Engineer: The target is an archaeal protein containing a HicB-like antitoxin domain, and the binder is a nanobody, numbered sequentially along its chain.

Target sequence: MELQLTAVLRKEDVGGYSSVCPELEVASQGETVDEAIENLKEATELYLEGAKELGVLNEKLSEAGIEIKEGCVRKSPVLTTPIHAVMPA

Starting nanobody: QVQLQESGGGLVQAGGSLRLSCAASGSSISNFLVDWDRQAPGKQRELVATITGGSATLYADSVKGRFTISRDNAKNTVYLQMNSLKPEDTAVYYCNAKLKRASTGRQDYWGQGTQVTVSS

Here is the predicted structure of the unmutated complex.
């Protein structure tokens, strides 16, 4: 079963990229975009493994707004959209 | 290669506090998921707490509210603050640093452990 989550990346001034999964608050980094995404995926998988081992997986998913129903994955609550903001004068 | 060294264990009376340290050398563990596990005599090793590269943490129900895991990446060190200790917390505590990569598989490093003994 796969869980669809969000990766948000930022290019860092010192080089490389930071990445975060806002649903679970797991973070990682990499030298390239692809590396930062892969590292985040792997960190997230380790986090979910730990949550299952501790018996808190459903609790953590529920806190993130994610419900699993009979093997089906519900949609992530995270939505992204650009916004327009006016710079101060 | 990463080497992990736990410290901060010892003998403490029930209700007391200890702070464990897991100092890493060889490479940075800032991207690693780091666990504290414990193993009491005759029992299986159990996961106690987890910290990721972000703010996400996990705790076993038996330690929630009493133990706090934290990370200082500048010192390449992970801590476990243990408050309100109970005799059932007596165990050898191990830190474990994990990194999983699809291309190269799983990296998994363990320290040698530090003894925590909580007397009545």
């Amino acid at each position: 079963m796969e869980l669809q989550l969000t990766a948000v990346l930022r290019k860092e001034d010192v080089g490389g990229y930071s990445s975060v999964c806002p649903e679970l608050e797991v973070a990682s980094q990499g030298e390239t975009v692809d590396e930062a995404i892969e590292n985040l995926k792997e960190a997230t998988e380790l986090y979910l493994e730990g949550a299952k081992e501790l018996g808190v997986l459903n609790e953590k998913l529920s806190e993130a707004g994610i419900e699993i129903k009979e093997g089906c994955v519900r949609k992530s609550p995270v939505l992204t959209t650009p916004i327009h903001a006016v710079m101060p004068a | 290669q990463v080497q992990l060294q736990e410290s901060g264990g010892g003998l403490v009376q029930a209700g007391g506090s200890l702070r464990l340290s897991c100092a890493a050398s060889g490479s940075s563990i800032s991207n690693f998921l780091v666990d504290w596990d414990r193993q009491a005599p005759g029992k299986q090793r159990e996961l106690v707490a987890t910290i990721t590269g972000g703010s996400a943490t996990l705790y076993a129900d038996s330690v929630k509210g009493r133990f706090t895991i934290s990370r200082d990446n500048a010192k390449n060190t992970v801590y476990l603050q243990m408050n309100s200790l109970k005799p059932e917390d007596t165990a050898v505590y191990y830190c474990n640093a994990k990194l999983k990569r699809a291309s190269t598989g799983r990296q998994d490093y363990w320290g040698q452990g530090t003894q925590v003994t909580v007397s009545s």

Where do they meet?

Analyst: The site combines a target strand, Glu25 to Gln29, with a helical surface where Leu46 and Tyr47 lie among glutamates. Everything said here about structures and binding comes from computational prediction, not measurement. Each design modifies the best one so far, the incumbent.

Engineer: The first design combines Leu33Tyr in CDR1 with Arg101Tyr in CDR3. The leucine rests against target Leu46 and Tyr47, while the arginine forms a salt bridge with Glu35 and touches Glu42. What happens?

Analyst: It is a far poorer predicted binder, with no reliable placement on the target. Crowding or the lost charge could be responsible, but the mutations cannot be separated.

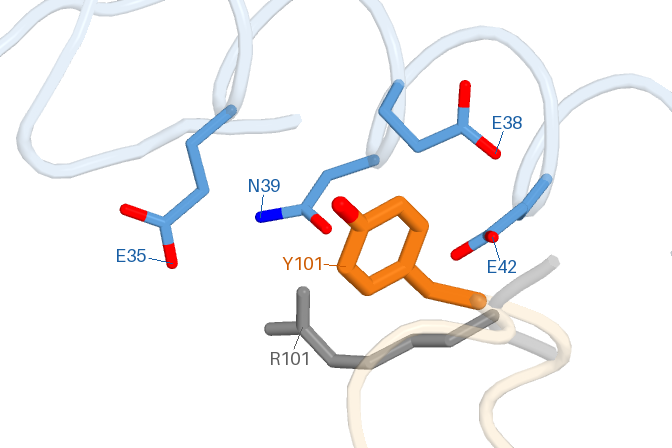
Arg101Tyr overlaid on the earlier pose, with the old side chain gray, the new one orange, and target Glu35, Glu38, Asn39 and Glu42 blue. These views use one predicted model apiece and draw its polar contacts as dashes; the text goes by what most predictions agree on, which may be fewer bonds.

Engineer: What about Gly53Ile in CDR2 with Ala102Pro in CDR3? The glycine grazes target Ala27, and the alanine's backbone hydrogen-bonds to Glu42.

Analyst: That makes a poorer predicted binder, and its position is uncertain. Proline has no backbone amide hydrogen to donate, which may matter, as may isoleucine's bulk.

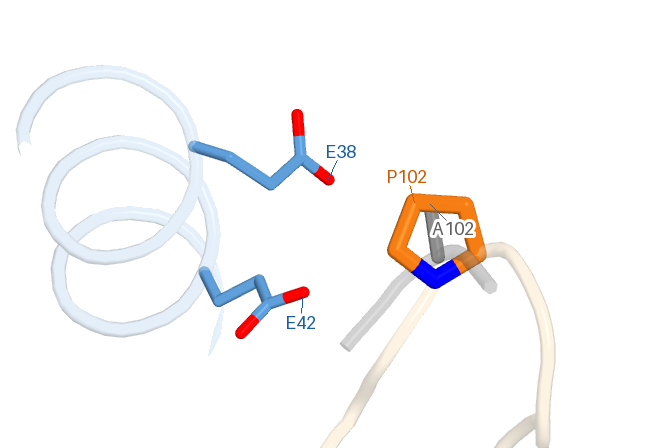
Ala102Pro beside target Glu38 and Glu42.

Engineer: CDR2's Ala56 pairs its backbone with that of target Glu25 and lies against Val26 and Tyr47. How does Ala56Pro fare?

Analyst: The design is a poorer predicted binder. Proline touches the same residues, but binder positions 55 and 56 lose their backbone bonds to Glu25, and binder Thr52 leaves Val26. In this setting, apparently, nothing compensates.

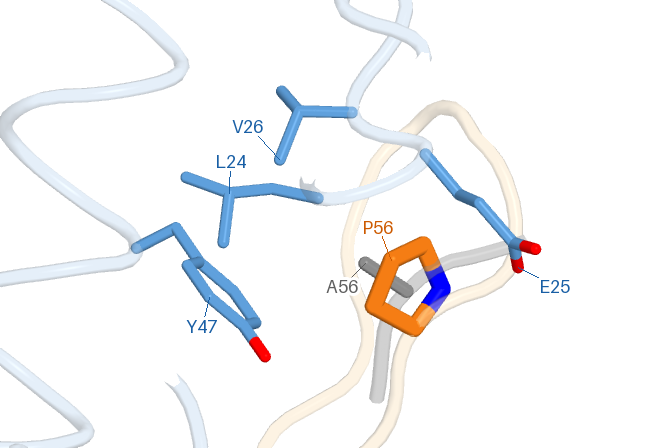
Ala56Pro with target Leu24, Glu25, Val26 and Tyr47.

Engineer: Its neighbor Ser55 hydrogen-bonds to target Glu25, including backbone to backbone. And Ser55Leu?

Analyst: A poorer predicted binder results, without a dependable pose. A greasy side chain may be ill suited beside that glutamate.

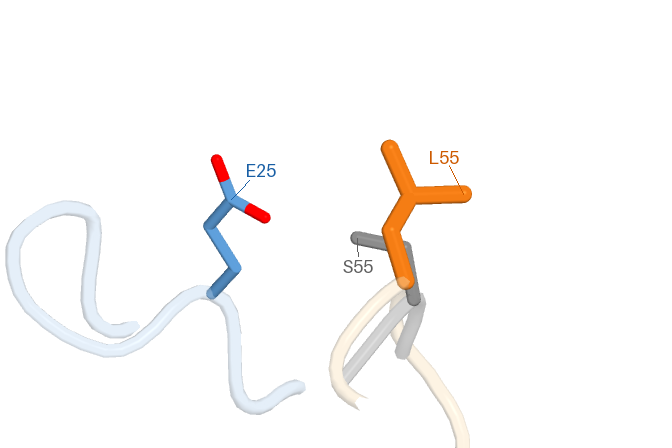
Ser55Leu next to target Glu25.

Engineer: Ser55Phe replaces the same serine, together with Leu58Arg. That CDR2 leucine nestles against target Tyr47, Gly50, Ala51 and Lys60. What follows?

Analyst: The pair gives a far poorer predicted binder, with no convincing arrangement on the target. Arginine would bring positive charge into a largely nonpolar patch near a lysine, though phenylalanine may share the blame.

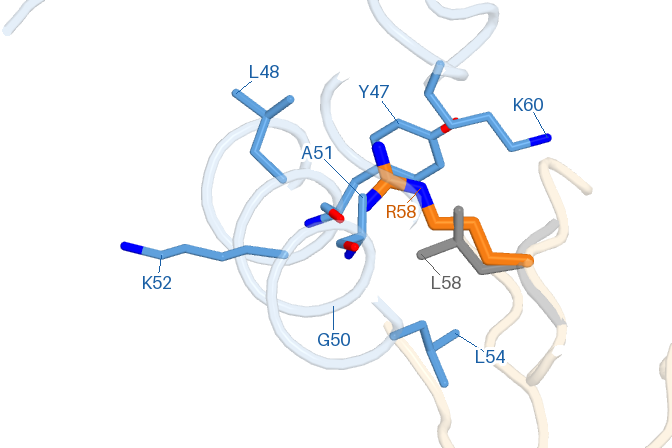
Leu58Arg overlaid on the earlier pose, near target Tyr47, Gly50, Ala51 and Lys60.

Engineer: Take Gly53Phe, near target Ala27, with Arg101Asp, which reverses the charge paired with target Glu35.

Analyst: This is a poorer predicted binder. Phenylalanine meets target Ala27 and Ser28, and the backbones of binder Asp101 and Ala102 bond to Glu42 and Asn39, respectively. However, the salt bridge disappears and binder Thr52 leaves target Val26, losses that may outweigh the gains.

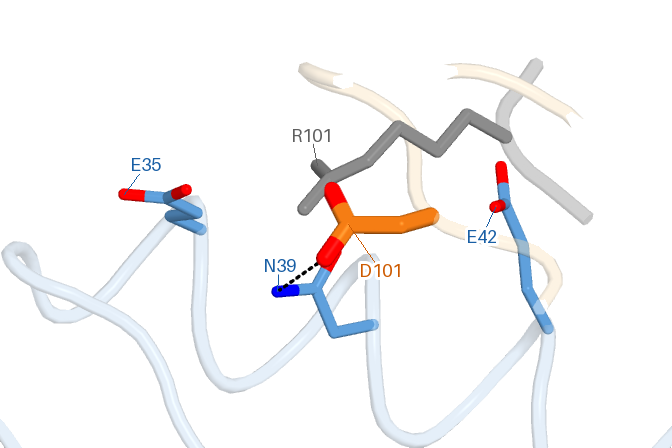
Arg101Asp with target Glu35, Asn39 and Glu42.

Engineer: Thr57 in CDR2 only brushes target Tyr47 and Lys60. What does Thr57Pro do?

Analyst: It yields a poorer predicted binder that cannot be placed with confidence. Such faint contacts do not explain this; proline may distort the binder's backbone.

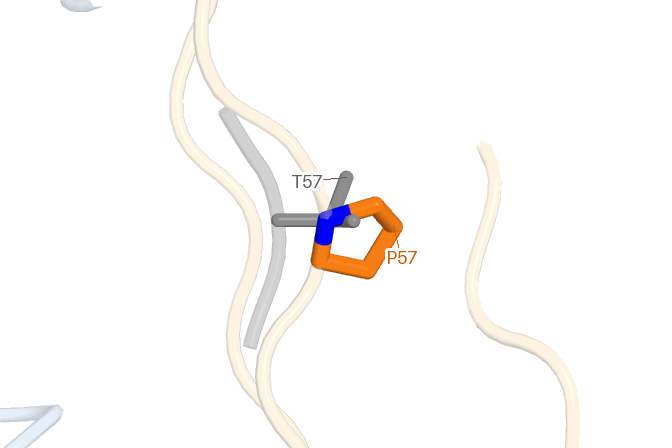
Thr57Pro, with no target residue close enough to draw.

Engineer: Next come Leu33Trp, Ser55Asn and Leu99Phe. Leu33 sits on target Leu46 and Tyr47, Ser55 bonds to Glu25, and CDR3's Leu99 grazes Leu46.

Analyst: Together they make a far poorer predicted binder, with no trustworthy pose. The larger rings may overcrowd the area around target Leu46, but no mutation is isolated.

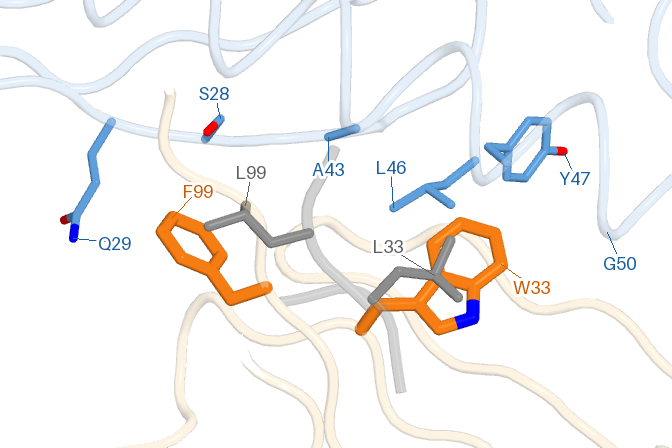
Leu33Trp and Leu99Phe near target Gln29, Ala43, Leu46 and Tyr47.

Engineer: And Gly54Val, Leu99Glu and Arg101Tyr? The CDR2 glycine skims target Glu25 and Ala27, the leucine skims Leu46, and the arginine pairs with Glu35.

Analyst: This too is a far poorer predicted binder of uncertain placement. Adding negative charge while removing positive charge plausibly suits the acidic helix badly, and valine may strain CDR2.

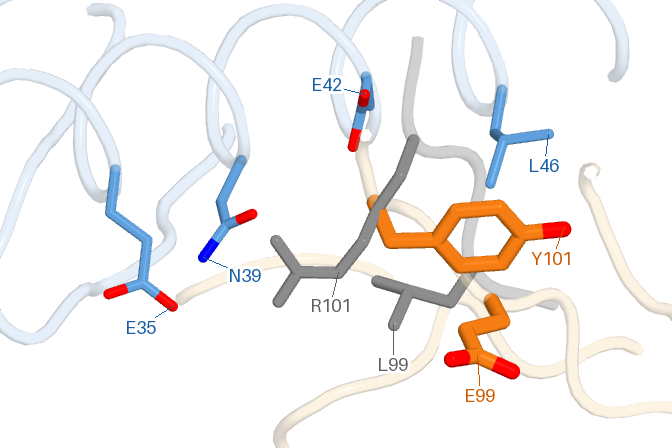
Arg101Tyr and Leu99Glu overlaid on the earlier pose, with target Glu35, Asn39, Glu42 and Leu46.

Engineer: CDR2's Thr52 lies against target Val26 and Tyr47. What comes of Thr52Ala?

Analyst: A far better predicted binder, which becomes the incumbent. Alanine keeps the Val26 contact, binder Gly53 gains a backbone bond with target Ala27, and binder Arg101 settles against Asn39. The smaller side chain probably lets CDR2 fit the target strand more closely, even though binder Asp61 now approaches the like-charged target Glu59.

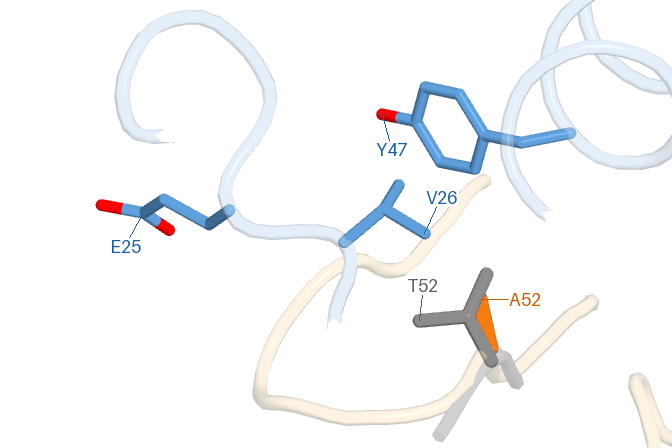
Thr52Ala with target Glu25, Val26 and Tyr47.

Engineer: With Ala52 in place, consider Lys100Tyr in CDR3. The lysine lies along target Glu42 and Leu46 and forms a salt bridge with Glu45.

Analyst: That design is a poorer predicted binder. Tyrosine retains only Glu42, although binder Lys98 picks up Leu46. Lysine seems to suit position 100 by offering both a nonpolar stem and a charged tip.

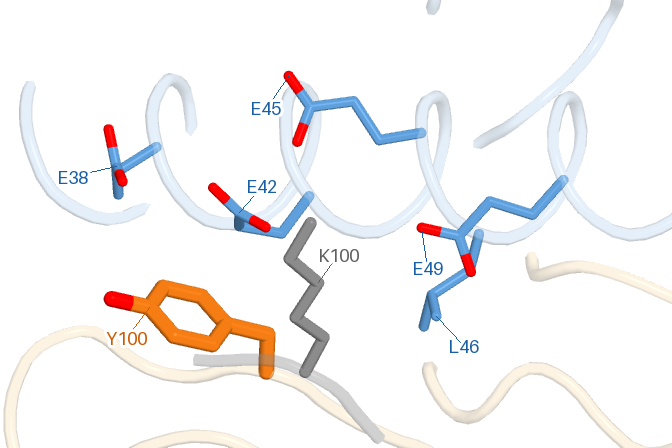
Lys100Tyr near target Glu42, Glu45 and Leu46.

Engineer: What of Gln107Leu, at a CDR3 position with no stable target contact?

Analyst: It is a comparable predicted binder, so the incumbent stays. Leucine makes no lasting contact either, which probably explains the indifference.

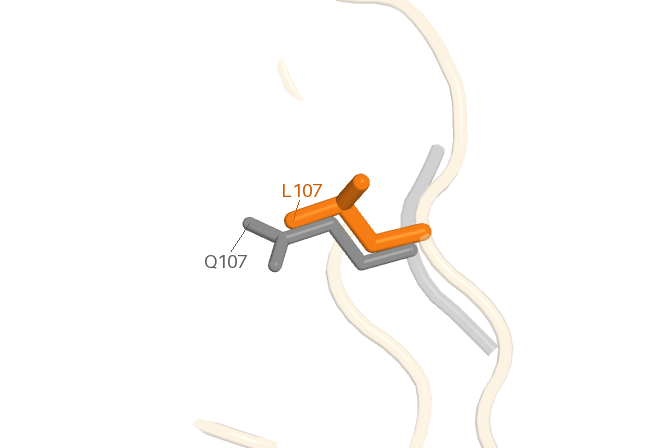
Gln107Leu, with no target residue within drawing range.

Engineer: Now Leu33Asn, Thr57Phe and Arg101Asn. The leucine contacts target Leu46 and Tyr47, the threonine brushes Tyr47 and Lys60, and the arginine hydrogen-bonds to Asn39.

Analyst: The combination is a poorer predicted binder. Asn33 bonds to target Ala43's backbone but leaves Tyr47, Phe57's backbone bonds to Lys60, and Asn101 scarcely reaches Asn39. In CDR2, the bond to target Ala27 shifts from Gly53 to Ala52, and Ser55 releases Glu25. The new polar contacts apparently do not repay these losses.

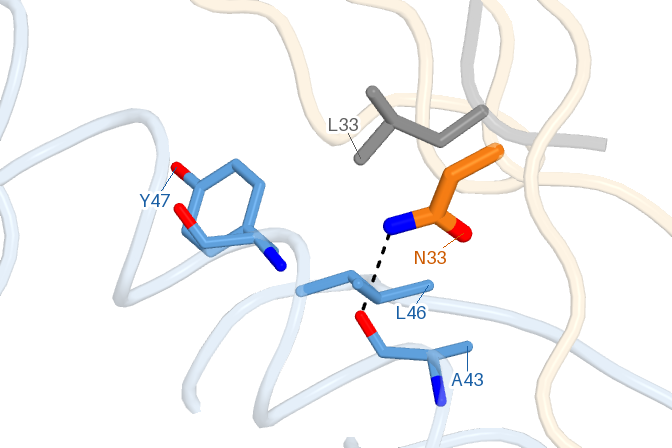
Leu33Asn with target Ala43, Leu46 and Tyr47.

Engineer: How about Thr50Val with Gly53Pro, both in CDR2? The threonine has no persistent contact, while the glycine's backbone pairs with target Ala27.

Analyst: They produce a better predicted binder, and both carry forward. Proline preserves the Ala27 bond, valine lightly touches target Leu54, and binder Ala56 gains packing against Glu25. Proline may steady the loop in a useful shape, but either mutation could supply the benefit.

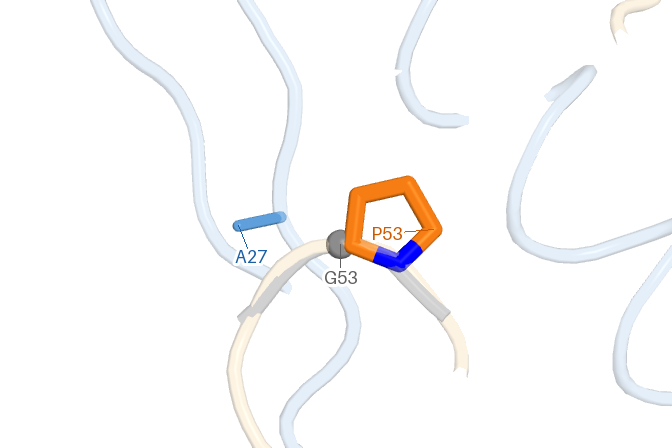
Gly53Pro beside target Ala27.

Engineer: In this incumbent, Leu33 still rests on target Leu46 and Tyr47. What does Leu33Pro change?

Analyst: The nanobody becomes a poorer predicted binder. Proline keeps Leu46 but loses Tyr47, and binder Ala56, Lys100 and Arg101 each lose some packing. Leucine's size and shape probably help seat the wider interface.

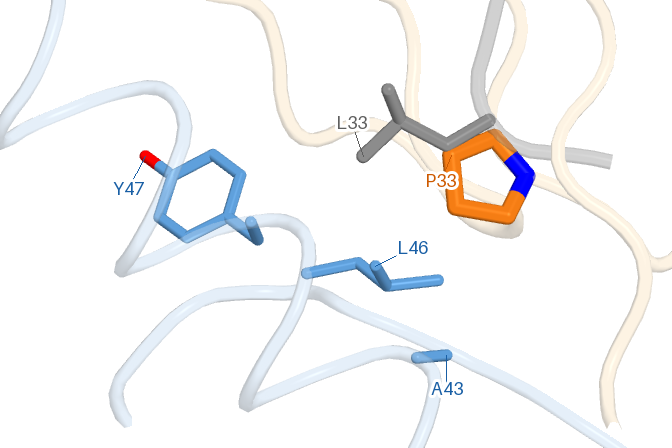
Leu33Pro with target Ala43, Leu46 and Tyr47.

Engineer: Suppose Ser55Gly, Leu99Ala and Arg101Ser come together. The old residues respectively bond to target Glu25, graze Leu46 and lean on Asn39.

Analyst: The result is a poorer predicted binder. All three replacements make only glancing contact, binder Ala56 leaves target Val26, and binder Ala102 loses its bond to Glu42. Trimming both loops at once may loosen their fit.

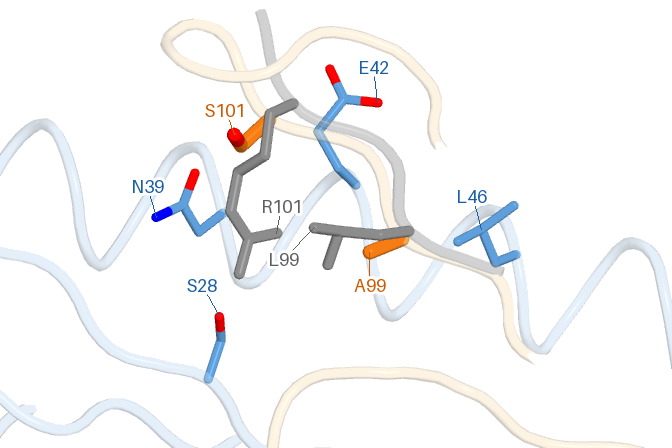
Arg101Ser and Leu99Ala with target Ser28, Asn39, Glu42 and Leu46.

Engineer: Another design has Asn31Glu, Ser55Asp and Ala56Pro. CDR1's Asn31 touches target Gln29. Ser55 and Ala56 bond to Glu25, and the alanine also lies against Val26 and Tyr47.

Analyst: It is a better predicted binder and takes over as incumbent. Glu31 still touches Gln29, and Pro56 sits against Glu25, Val26 and Tyr47. Yet Asp55 has no stable contact, the Glu25 bonds are gone, and binder Ala52 leaves Val26, so the contacts do not explain the gain. Since Ala56Pro alone hurts the starting design, its effect may depend on the reshaped CDR2, or its companions may outweigh it.

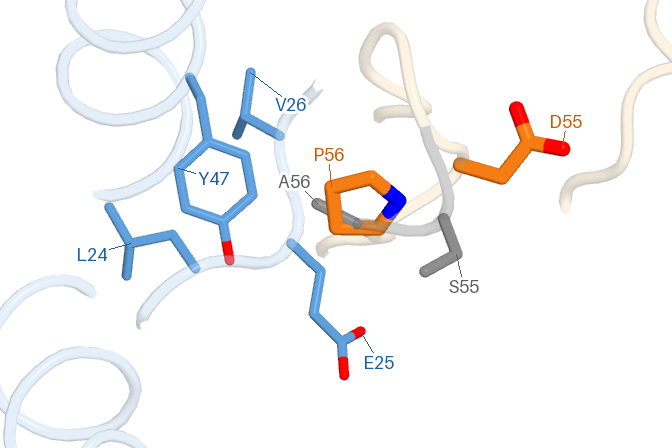
Ala56Pro and Ser55Asp with target Leu24, Glu25, Val26 and Tyr47.

Engineer: Binder Gly54 lightly touches target Glu25 and Ala27. What happens with Gly54Ser?

Analyst: Serine makes it a poorer predicted binder. It presses against Ala27, while target Glu42 gains a salt bridge with binder Lys100 and loses its bond to Ala102. The cause is unclear, but this turn may need glycine's backbone freedom.

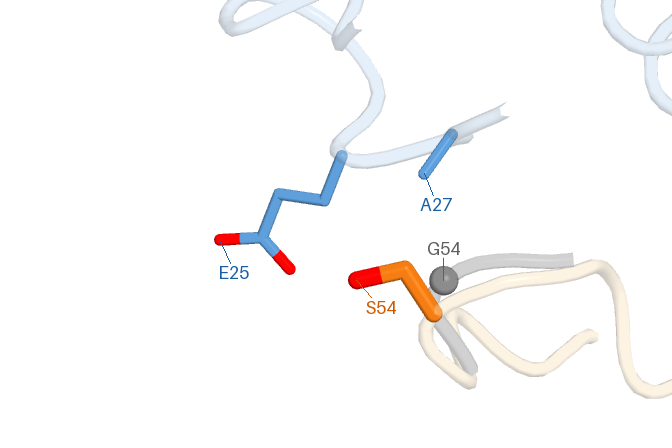
Gly54Ser beside target Glu25 and Ala27.

Engineer: And Pro53Leu with Leu58Thr? The proline's backbone bonds to target Ala27, and Leu58 covers target Tyr47, Gly50, Ala51 and Lys60.

Analyst: That is a far poorer predicted binder. Leu53 keeps the bond and reaches target Ala43, but Thr58 trades Tyr47 and Gly50 for Leu54. Binder Leu33 also loses Tyr47, and binder Leu47 loses Gly50. Thinner nonpolar packing is a likely cause, though removing proline may contribute.

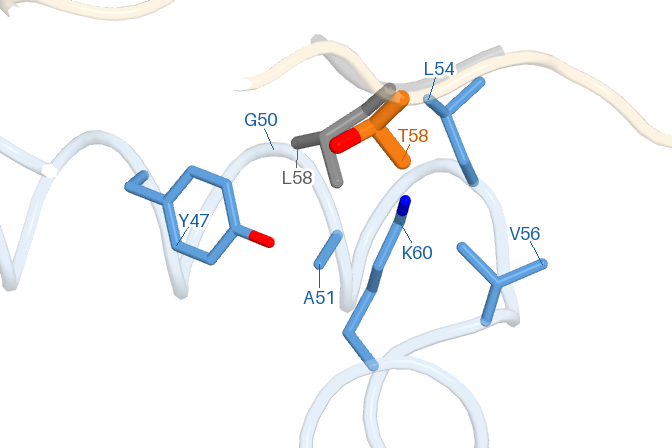
Leu58Thr near target Tyr47, Gly50, Ala51, Leu54 and Lys60.

Engineer: Which design is best overall?

Analyst: The one carrying Asn31Glu, Thr50Val, Thr52Ala, Gly53Pro, Ser55Asp and Ala56Pro. It is a far better predicted binder than the start, with a confidently modelled interface.

Its sequence: QVQLQESGGGLVQAGGSLRLSCAASGSSISEFLVDWDRQAPGKQRELVAVIAPGDPTLYADSVKGRFTISRDNAKNTVYLQMNSLKPEDTAVYYCNAKLKRASTGRQDYWGQGTQVTVSS

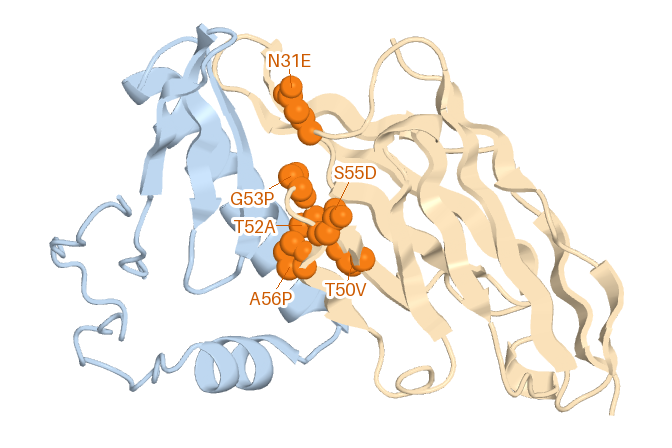
The final complex, with the target pale blue, the binder pale orange, and side chains that differ from the start as orange spheres.

Engineer: So what does this target want from a binder?

Analyst: The predictions favor leucines at binder positions 33 and 58, covering the nonpolar patch around target Tyr47, with the binder's framework Leu47 against target Gly50, Glu53 and Leu54.

Along the target strand, they favor a compact CDR2, with alanine at 52, glycine at 54 and a backbone bond from 53 to target Ala27. Thr52Ala is the only isolated gain; Glu31, Val50, Pro53, Asp55 and Pro56 are supported only in combinations.

In CDR3, the favored design pairs Lys100 with target Glu45 and Arg106 with Glu49, while Arg101 engages Asn39 and the Ala102 backbone bonds to Glu42.

The predictions argue against proline at binder position 33 or 57, leucine at 55 and tyrosine at 100. Less certainly, because those mutations come in groups, they also discourage aromatic rings at 33 and replacing Leu58 or Arg101.